# Tuning a minibinder against a YdhG-like protein

The target, a YdhG-like domain-containing protein from Anaeromyxobacter: MATKTMKRIRQTTQSRGTVETKPAGKPAAKEGRPPKTPANEAERTDIQEQVERSRETVLRLIKDAGLKVERKTSWHKVAGKEKRRLYVGVKSPQVHLSGFELKHGGVEPISEADAKRRHLGSVRGILWLDRQTDAIIRDVVRAAVAELR

The starting binder, 68 residues long: MDFKELEKVEREYLKLVRESKDKEEIYYLKEEVDWMIEYYKRIAVNEEDREIIRWLERLYRKLERLAQ

The two are predicted to dock like this:
């Protein structure tokens, strides 16, 4: 019974047979928090500030991972390996995941057919900063930057 | 975003649409403006916000015409 050396891996992966056993539980919702409708200017401002703080967090995590952020007119562009990219909205509360799929409940999946119809190119997922908790946003971004590195 | 910033955004977006031959880039700009309209409709609380929405709606129509 010779055990082939599988992986000189120090990450916490043990990829044998675990992939097929994923429980069939309810798919993770793409919405962490429902969008709020402000009742007044103060609440509107609070919502806008929260989105801005989340965007700042996203950009900081990307930069801390050693990736370069190029500010364009409407989006921050982050290029990674193998044409994988992130786009972070300058005004919009969106992060687009382009050139790769990320299976995460905080990510709205975009099929190849839908992307073609909407002219989104290689975008395969959207993280909505106004619909997810801070914990989910951080978790998704960390996973996404790992795909670009 | 105030009206001065919106004017700058409009000029830059219209310039990109006129100069770009990349249909995906043009559609992406339209998608961004469409999202801004949807977002501001959800958070609008005063007449200035509604004027921003109307401006963005006009911008979207200009982008559609130029993208044809």

The site on the target includes strand residues Trp75, Tyr87, Gln94, His96 and Trp128, loops at Lys72–Ser74 and Val90–Pro93, and a helix running through Glu41, Arg44 and Gln48. All structures and effects described here come from computation, and none has been tested by experiment.

Each step makes one mutation in the binder and compares it with the incumbent, the best design so far. The first incumbent is the starting binder, which has no reliably predicted position on the target.

## Helices 1 and 2 of the binder

Step 1 is E12L, in helix 1, where Glu12 has no assignable contacts. Taken on its own, E12L is predicted to be binding-neutral. Trading a charge for a hydrophobic side chain leaves the binder unplaced, and the incumbent stays.

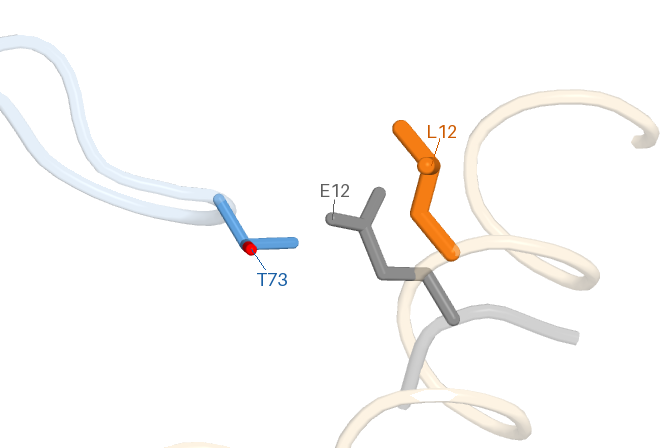
E12L near target Thr73, with the old side chain in gray, the new one in orange and target residues in blue. Only one of the repeated predictions is pictured each time, with dashes for its possible hydrogen bonds; the text counts only contacts that most of the models share.

Step 2 is E32Q, in helix 2, where the partners of Glu32 are likewise unknown. Under E32Q, predicted binding is essentially unaffected, and Glu32 stays. With neither version docked convincingly, this says little about the position.

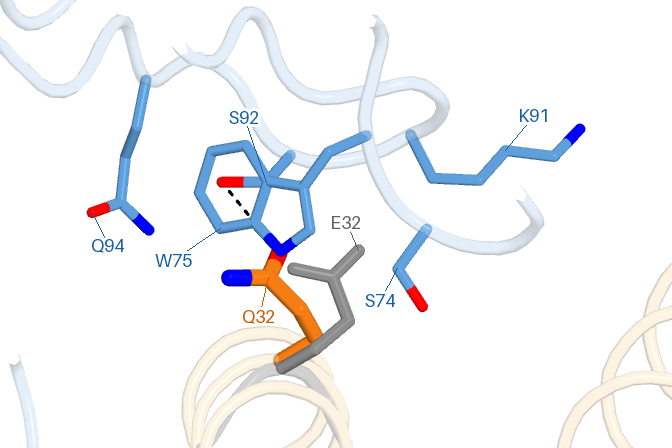
E32Q with target Ser74, Trp75, Lys91, Ser92 and Gln94.

Step 3 is Y28R, replacing a helix 2 tyrosine that also has no defined contacts. The variant's predicted affinity increases, and it becomes the incumbent. The binder now has a definite pose: Arg28 makes a backbone hydrogen bond with target Trp75, rests against Tyr87 and hydrogen-bonds to His96. Long, flexible and rich in hydrogen-bond donors, arginine probably suits these aromatic and polar groups.

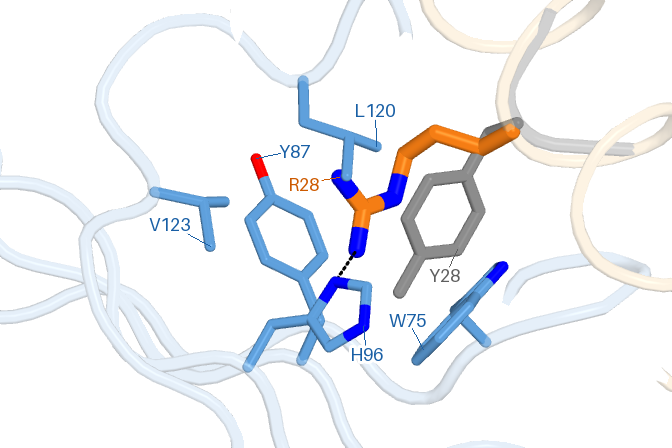
Y28R with target Trp75, Tyr87, His96, Leu120 and Val123, the old binder laid onto the new pose.

## Helix 2 against the strands and loops

Step 4 is E32F. Glu32 now lies against target Ser74 and Ser92, hydrogen-bonding to Ser92 and to the backbone of Lys91 and Ser92. In the model, E32F appears to disfavor binding and is dropped. The pose becomes uncertain, plausibly because a phenyl ring cannot replace those bonds.

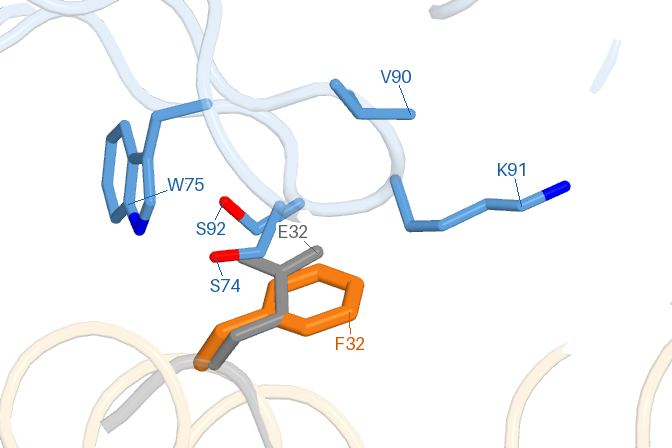
E32F with target Ser74, Trp75 and Val90–Ser92, the variant laid onto the earlier design's pose.

Step 5 is R28V, at the arginine that engages target Trp75, Tyr87 and His96. Under R28V, predicted binding is far worse, so Arg28 stays. No dependable pose remains; valine presumably lacks both the reach and the polar tip.

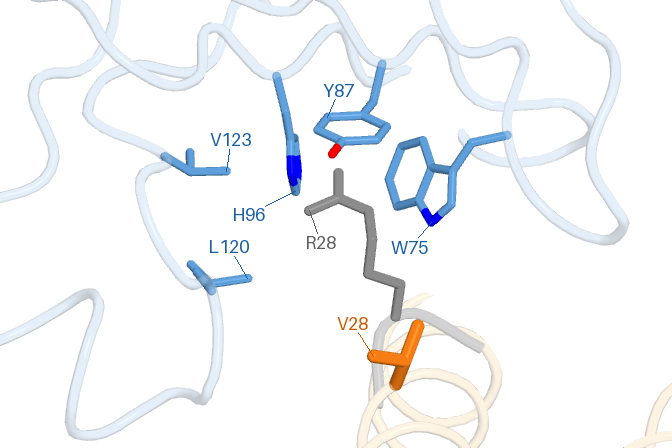
R28V with target Trp75, Tyr87, His96, Leu120 and Val123.

Step 6 is E25W, where Glu25 only grazes target Lys72. The variant's computed affinity decreases, and it is discarded. The binder loses its defined placement, which so slight a contact does not readily explain.

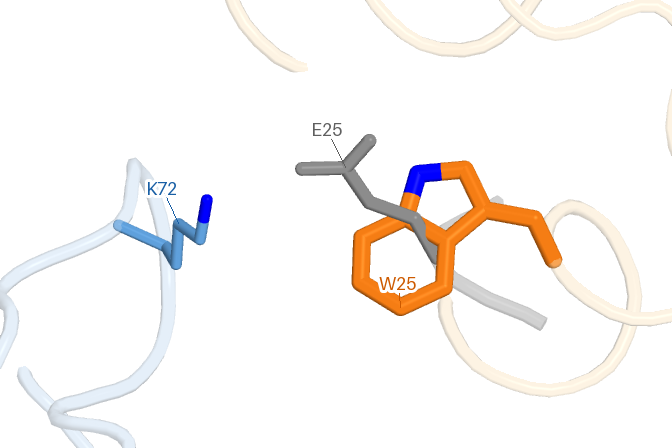
E25W beside target Lys72.

Step 7 is L29V, where Leu29 brushes target Ser74. Taken on its own, L29V is predicted to favor binding, and it joins Y28R in the incumbent. Val29 touches Ser74 just as lightly, so the contacts do not explain the gain. A smaller side chain may let the helix sit more comfortably.

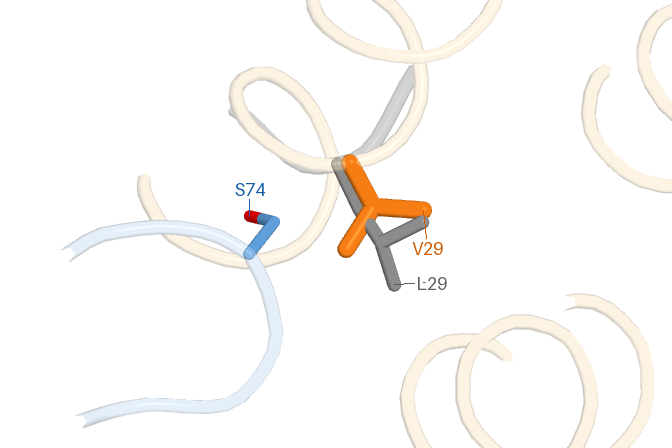
L29V beside target Ser74.

## The edges of the interface

Step 8 is E5S, in helix 1, where Glu5 forms a salt bridge with target Lys91. Under E5S, modelled binding is worse, and Glu5 stays. Ser5 keeps no lasting contact, probably being too short and lacking the charge to attract the lysine.

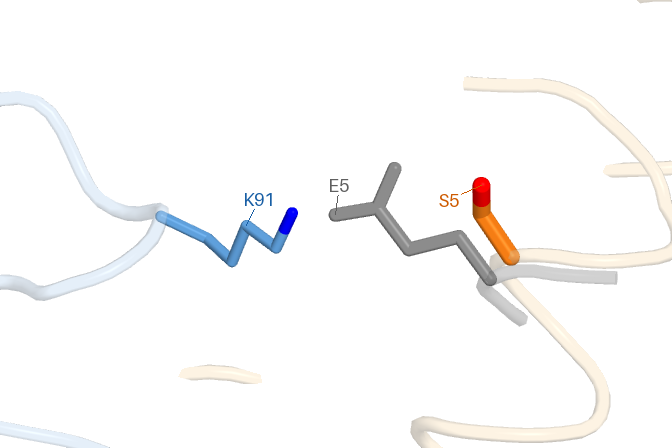
E5S beside target Lys91.

Step 9 is E38K, at a helix 2 glutamate with no persistent target contact. The variant's predicted affinity is roughly maintained, and the incumbent stands. Lys38 finds no partner either. Binder Ile43 and Val45 lose their packing against target Gln48 and Pro38, while binder Arg42 moves away from the like-charged target Arg131; these shifts may offset one another.

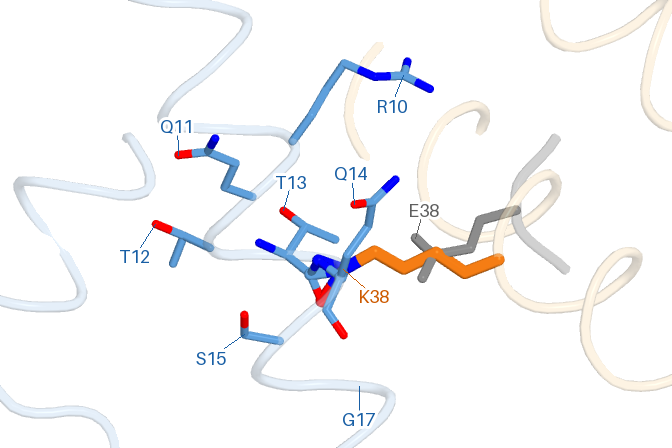
E38K with target Arg10–Ser15 and Gly17.

Step 10 is Y27L, where Tyr27 of helix 2 leans on target His119. In the calculation, Y27L appears to disfavor binding and is not kept. Leu27 still reaches His119, but a flat aromatic ring likely matches the histidine better than a branched chain does.

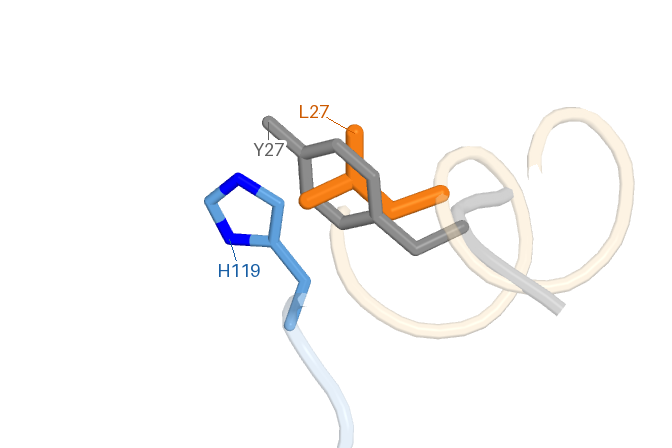
Y27L beside target His119.

## Around the target's Thr73 and Ser74

Step 11 is V29I, at the valine in light contact with target Ser74. Under V29I, predicted binding is worse, so Val29 stays. Ile29 skims both Ser74 and Trp75, and binder Glu31 gains packing against target Leu120, so more contact need not help. Valine outperforms both leucine and isoleucine, which hints at limited room.

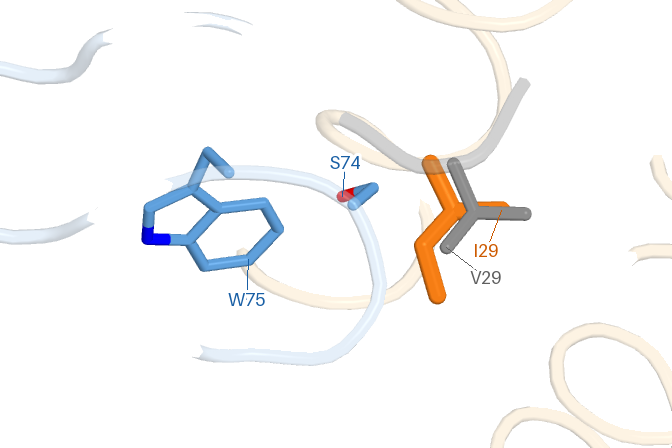
V29I with target Ser74 and Trp75.

Step 12 is L16R, where Leu16 of helix 1 sits against target Thr73. The variant's expected affinity decreases, and it is set aside. Arg16 still meets Thr73, but binder Glu32 loses a hydrogen bond to target Ser92. The longer, charged side chain may disturb the seating of the neighboring helix.

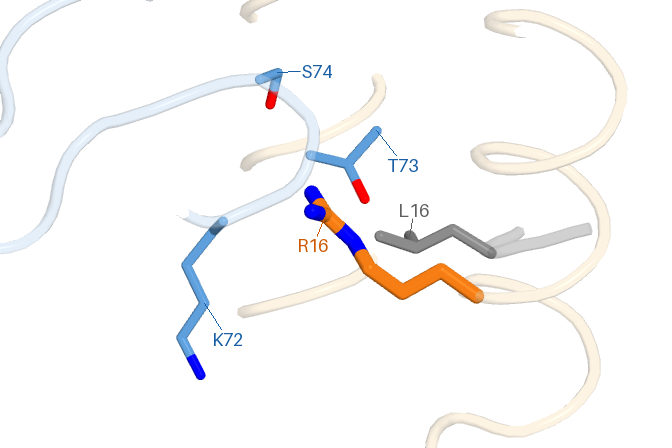
L16R with target Lys72, Thr73 and Ser74.

Step 13 is Y13L, where Tyr13 of helix 1 covers target Thr73 and Ser74. Taken on its own, Y13L is predicted to disfavor binding strongly, and Tyr13 stays. Leu13 keeps Thr73 but loses Ser74, and new packing of binder Glu31 on target Leu120 does not compensate. The broad ring is probably needed to span this loop.

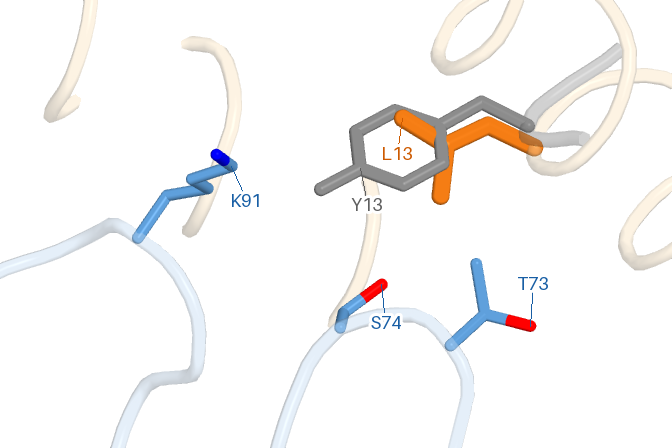
Y13L with target Thr73, Ser74 and Lys91.

## The middle of helix 2

Step 14 is R28Y, restoring the original tyrosine with Val29 now beside it. Arg28 packs against target Trp75 and Tyr87, with a backbone hydrogen bond to Trp75 and a hydrogen bond to His96. Under R28Y, computed binding is worse, and arginine stays. Tyr28 touches Trp75 and still bonds to His96, but gives up the backbone bond and Tyr87. That partial substitution may explain why it costs less than valine did.

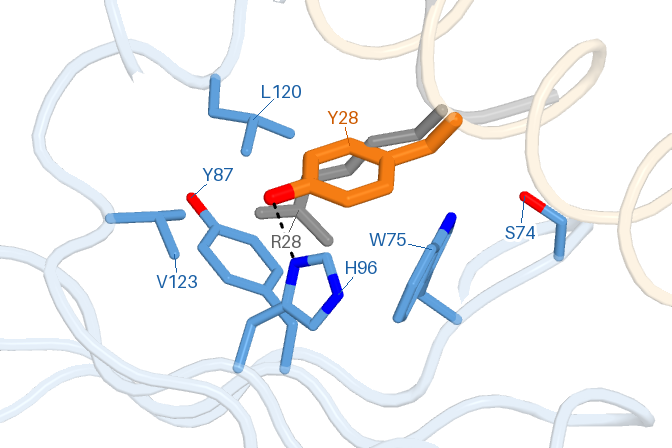
R28Y with target Ser74, Trp75, Tyr87, His96, Leu120 and Val123.

Step 15 is E32L. Glu32 nestles against target Ser74, Lys91 and Ser92, hydrogen-bonding to Ser92 and the loop's backbone. The variant's predicted affinity falls sharply, and it is rejected. The binder can no longer be placed with confidence, suggesting that hydrophobic bulk, aromatic or not, cannot satisfy this loop.

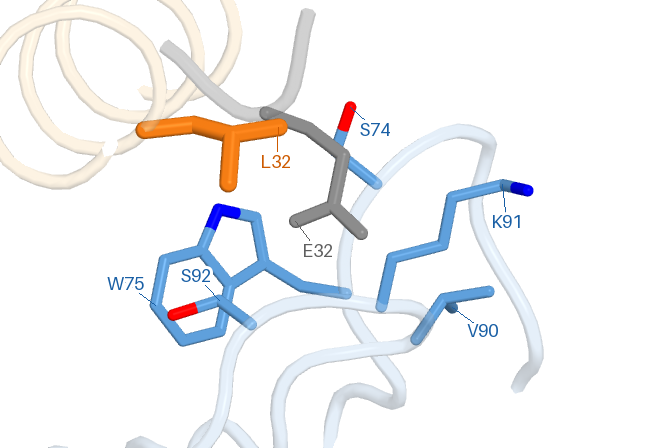
E32L with target Ser74, Trp75 and Val90–Ser92.

Step 16 is E32K, at the same glutamate bonded to the target's Lys91–Ser92 loop. In the model, E32K appears to disfavor binding strongly, and Glu32 stays. The pose is again lost. Lysine is polar, but its tip cannot accept hydrogen bonds from backbone NH groups, and target Lys91 may repel it.

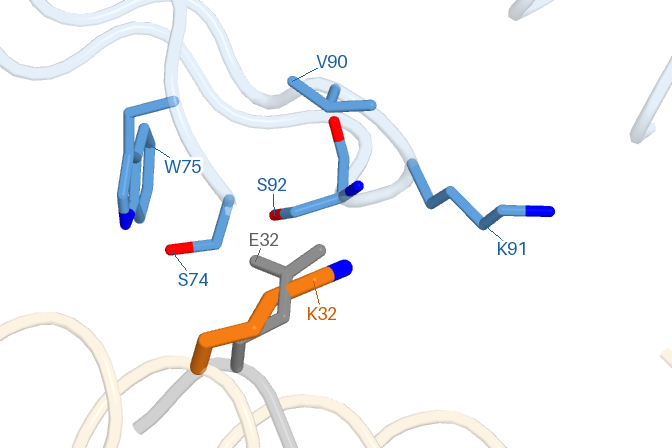
E32K with target Ser74, Trp75 and Val90–Ser92.

## Helix 2 along the target's Val90–Gln94 and Trp128–Arg131

Step 17 is W35G, where Trp35 presses on target Ser92, Pro93, Gln94 and Trp128. Under W35G, predicted binding is far better, and the mutation enters the incumbent. Gly35 makes only faint contact with those residues, but its neighbors gain. Binder Glu31 makes a backbone hydrogen bond with target Gln94 and packs against Leu120, while binder Glu32 reaches target Gly89. Glycine usually destabilizes a helix, yet here the tryptophan seems to have been a wedge holding the surfaces apart.

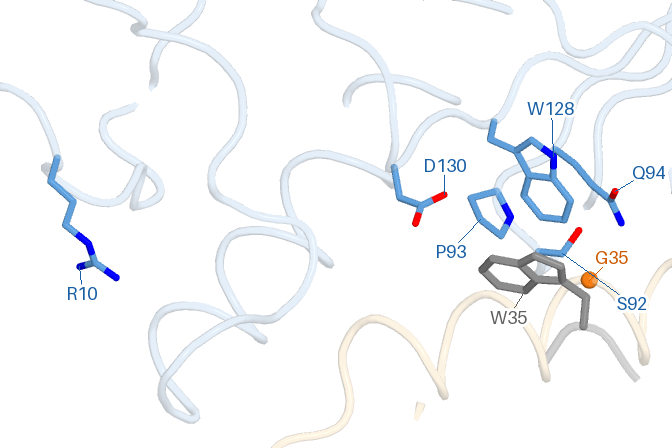
W35G with target Arg10, Ser92–Gln94, Trp128 and Asp130.

Step 18 is R42K. Arg42 forms a salt bridge with target Asp130 and lies against the like-charged Arg131. The variant's modelled affinity is about maintained, and Arg42 stays. Lys42 remains near Arg131 without the salt bridge, and binder Glu24 loses its hydrogen bond to target Tyr87. Neither interaction seems decisive.

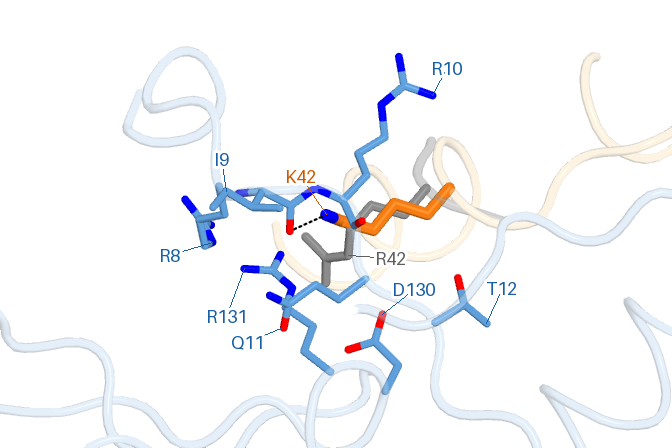
R42K with target Arg8–Thr12, Asp130 and Arg131.

Step 19 is E32Q, now in a docked binder. Glu32 touches target Ser74, Trp75, Gly89, Lys91 and Ser92, and hydrogen-bonds to Ser92 and the Val90–Ser92 backbone. Taken on its own, E32Q is predicted to be binding-neutral, so the incumbent stands. Gln32 bonds to the backbone of target Ser74, Lys91 and Ser92. Elsewhere, binder Arg42 gains packing on target Trp128, and binder Glu31 loses its bond with target Gln94. Since glutamine serves where phenylalanine, leucine and lysine did not, accepting hydrogen bonds likely matters more than negative charge.

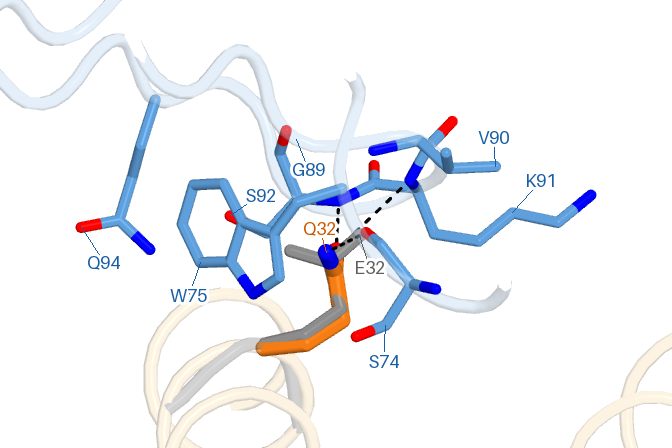
E32Q with target Ser74, Trp75, Gly89–Ser92 and Gln94.

## What this target wants from a binder

The best design carries Y28R, L29V and W35G: MDFKELEKVEREYLKLVRESKDKEEIYRVKEEVDGMIEYYKRIAVNEEDREIIRWLERLYRKLERLAQ

It has a confidently modelled interface and is predicted to bind far better than the starting binder.

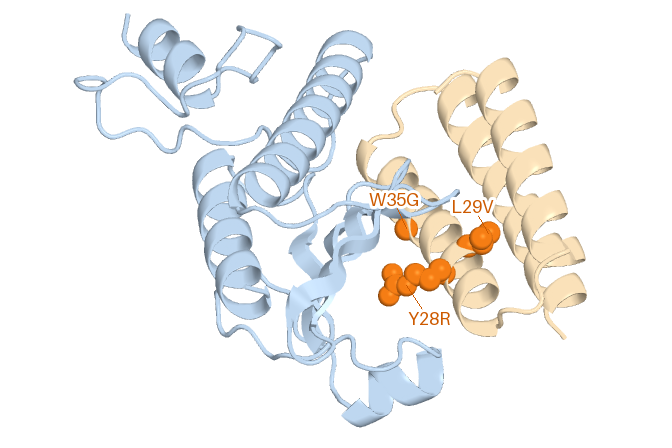
The final complex, with the target in pale blue, the binder in pale orange and side chains that differ from the start as orange spheres.

The predictions favor an interface centered on binder helix 2. Position 28 does best with arginine, reaching target Trp75, Tyr87 and His96. Position 32 wants a hydrogen-bond acceptor, glutamate or glutamine, for the target's Lys91–Ser92 loop. Small residues are favored alongside: valine at 29 and glycine at 35, the only replacement tried there.

Around this core, the models prefer binder Tyr13 and Leu16 on the target's Thr73 loop, binder Tyr27 on target His119, and binder Glu5 opposite target Lys91. Positions 38 and 42 tolerate lysine. Further contacts, such as salt bridges from binder Glu31 to target Arg118 and from binder Asp49 to target Arg44, are modelled but not probed by mutation.

The predictions argue against hydrophobic or positive side chains at 32, valine or tyrosine at 28, leucine in place of tyrosine at 13 or 27, arginine at 16, and added bulk at 25, 29 or 35.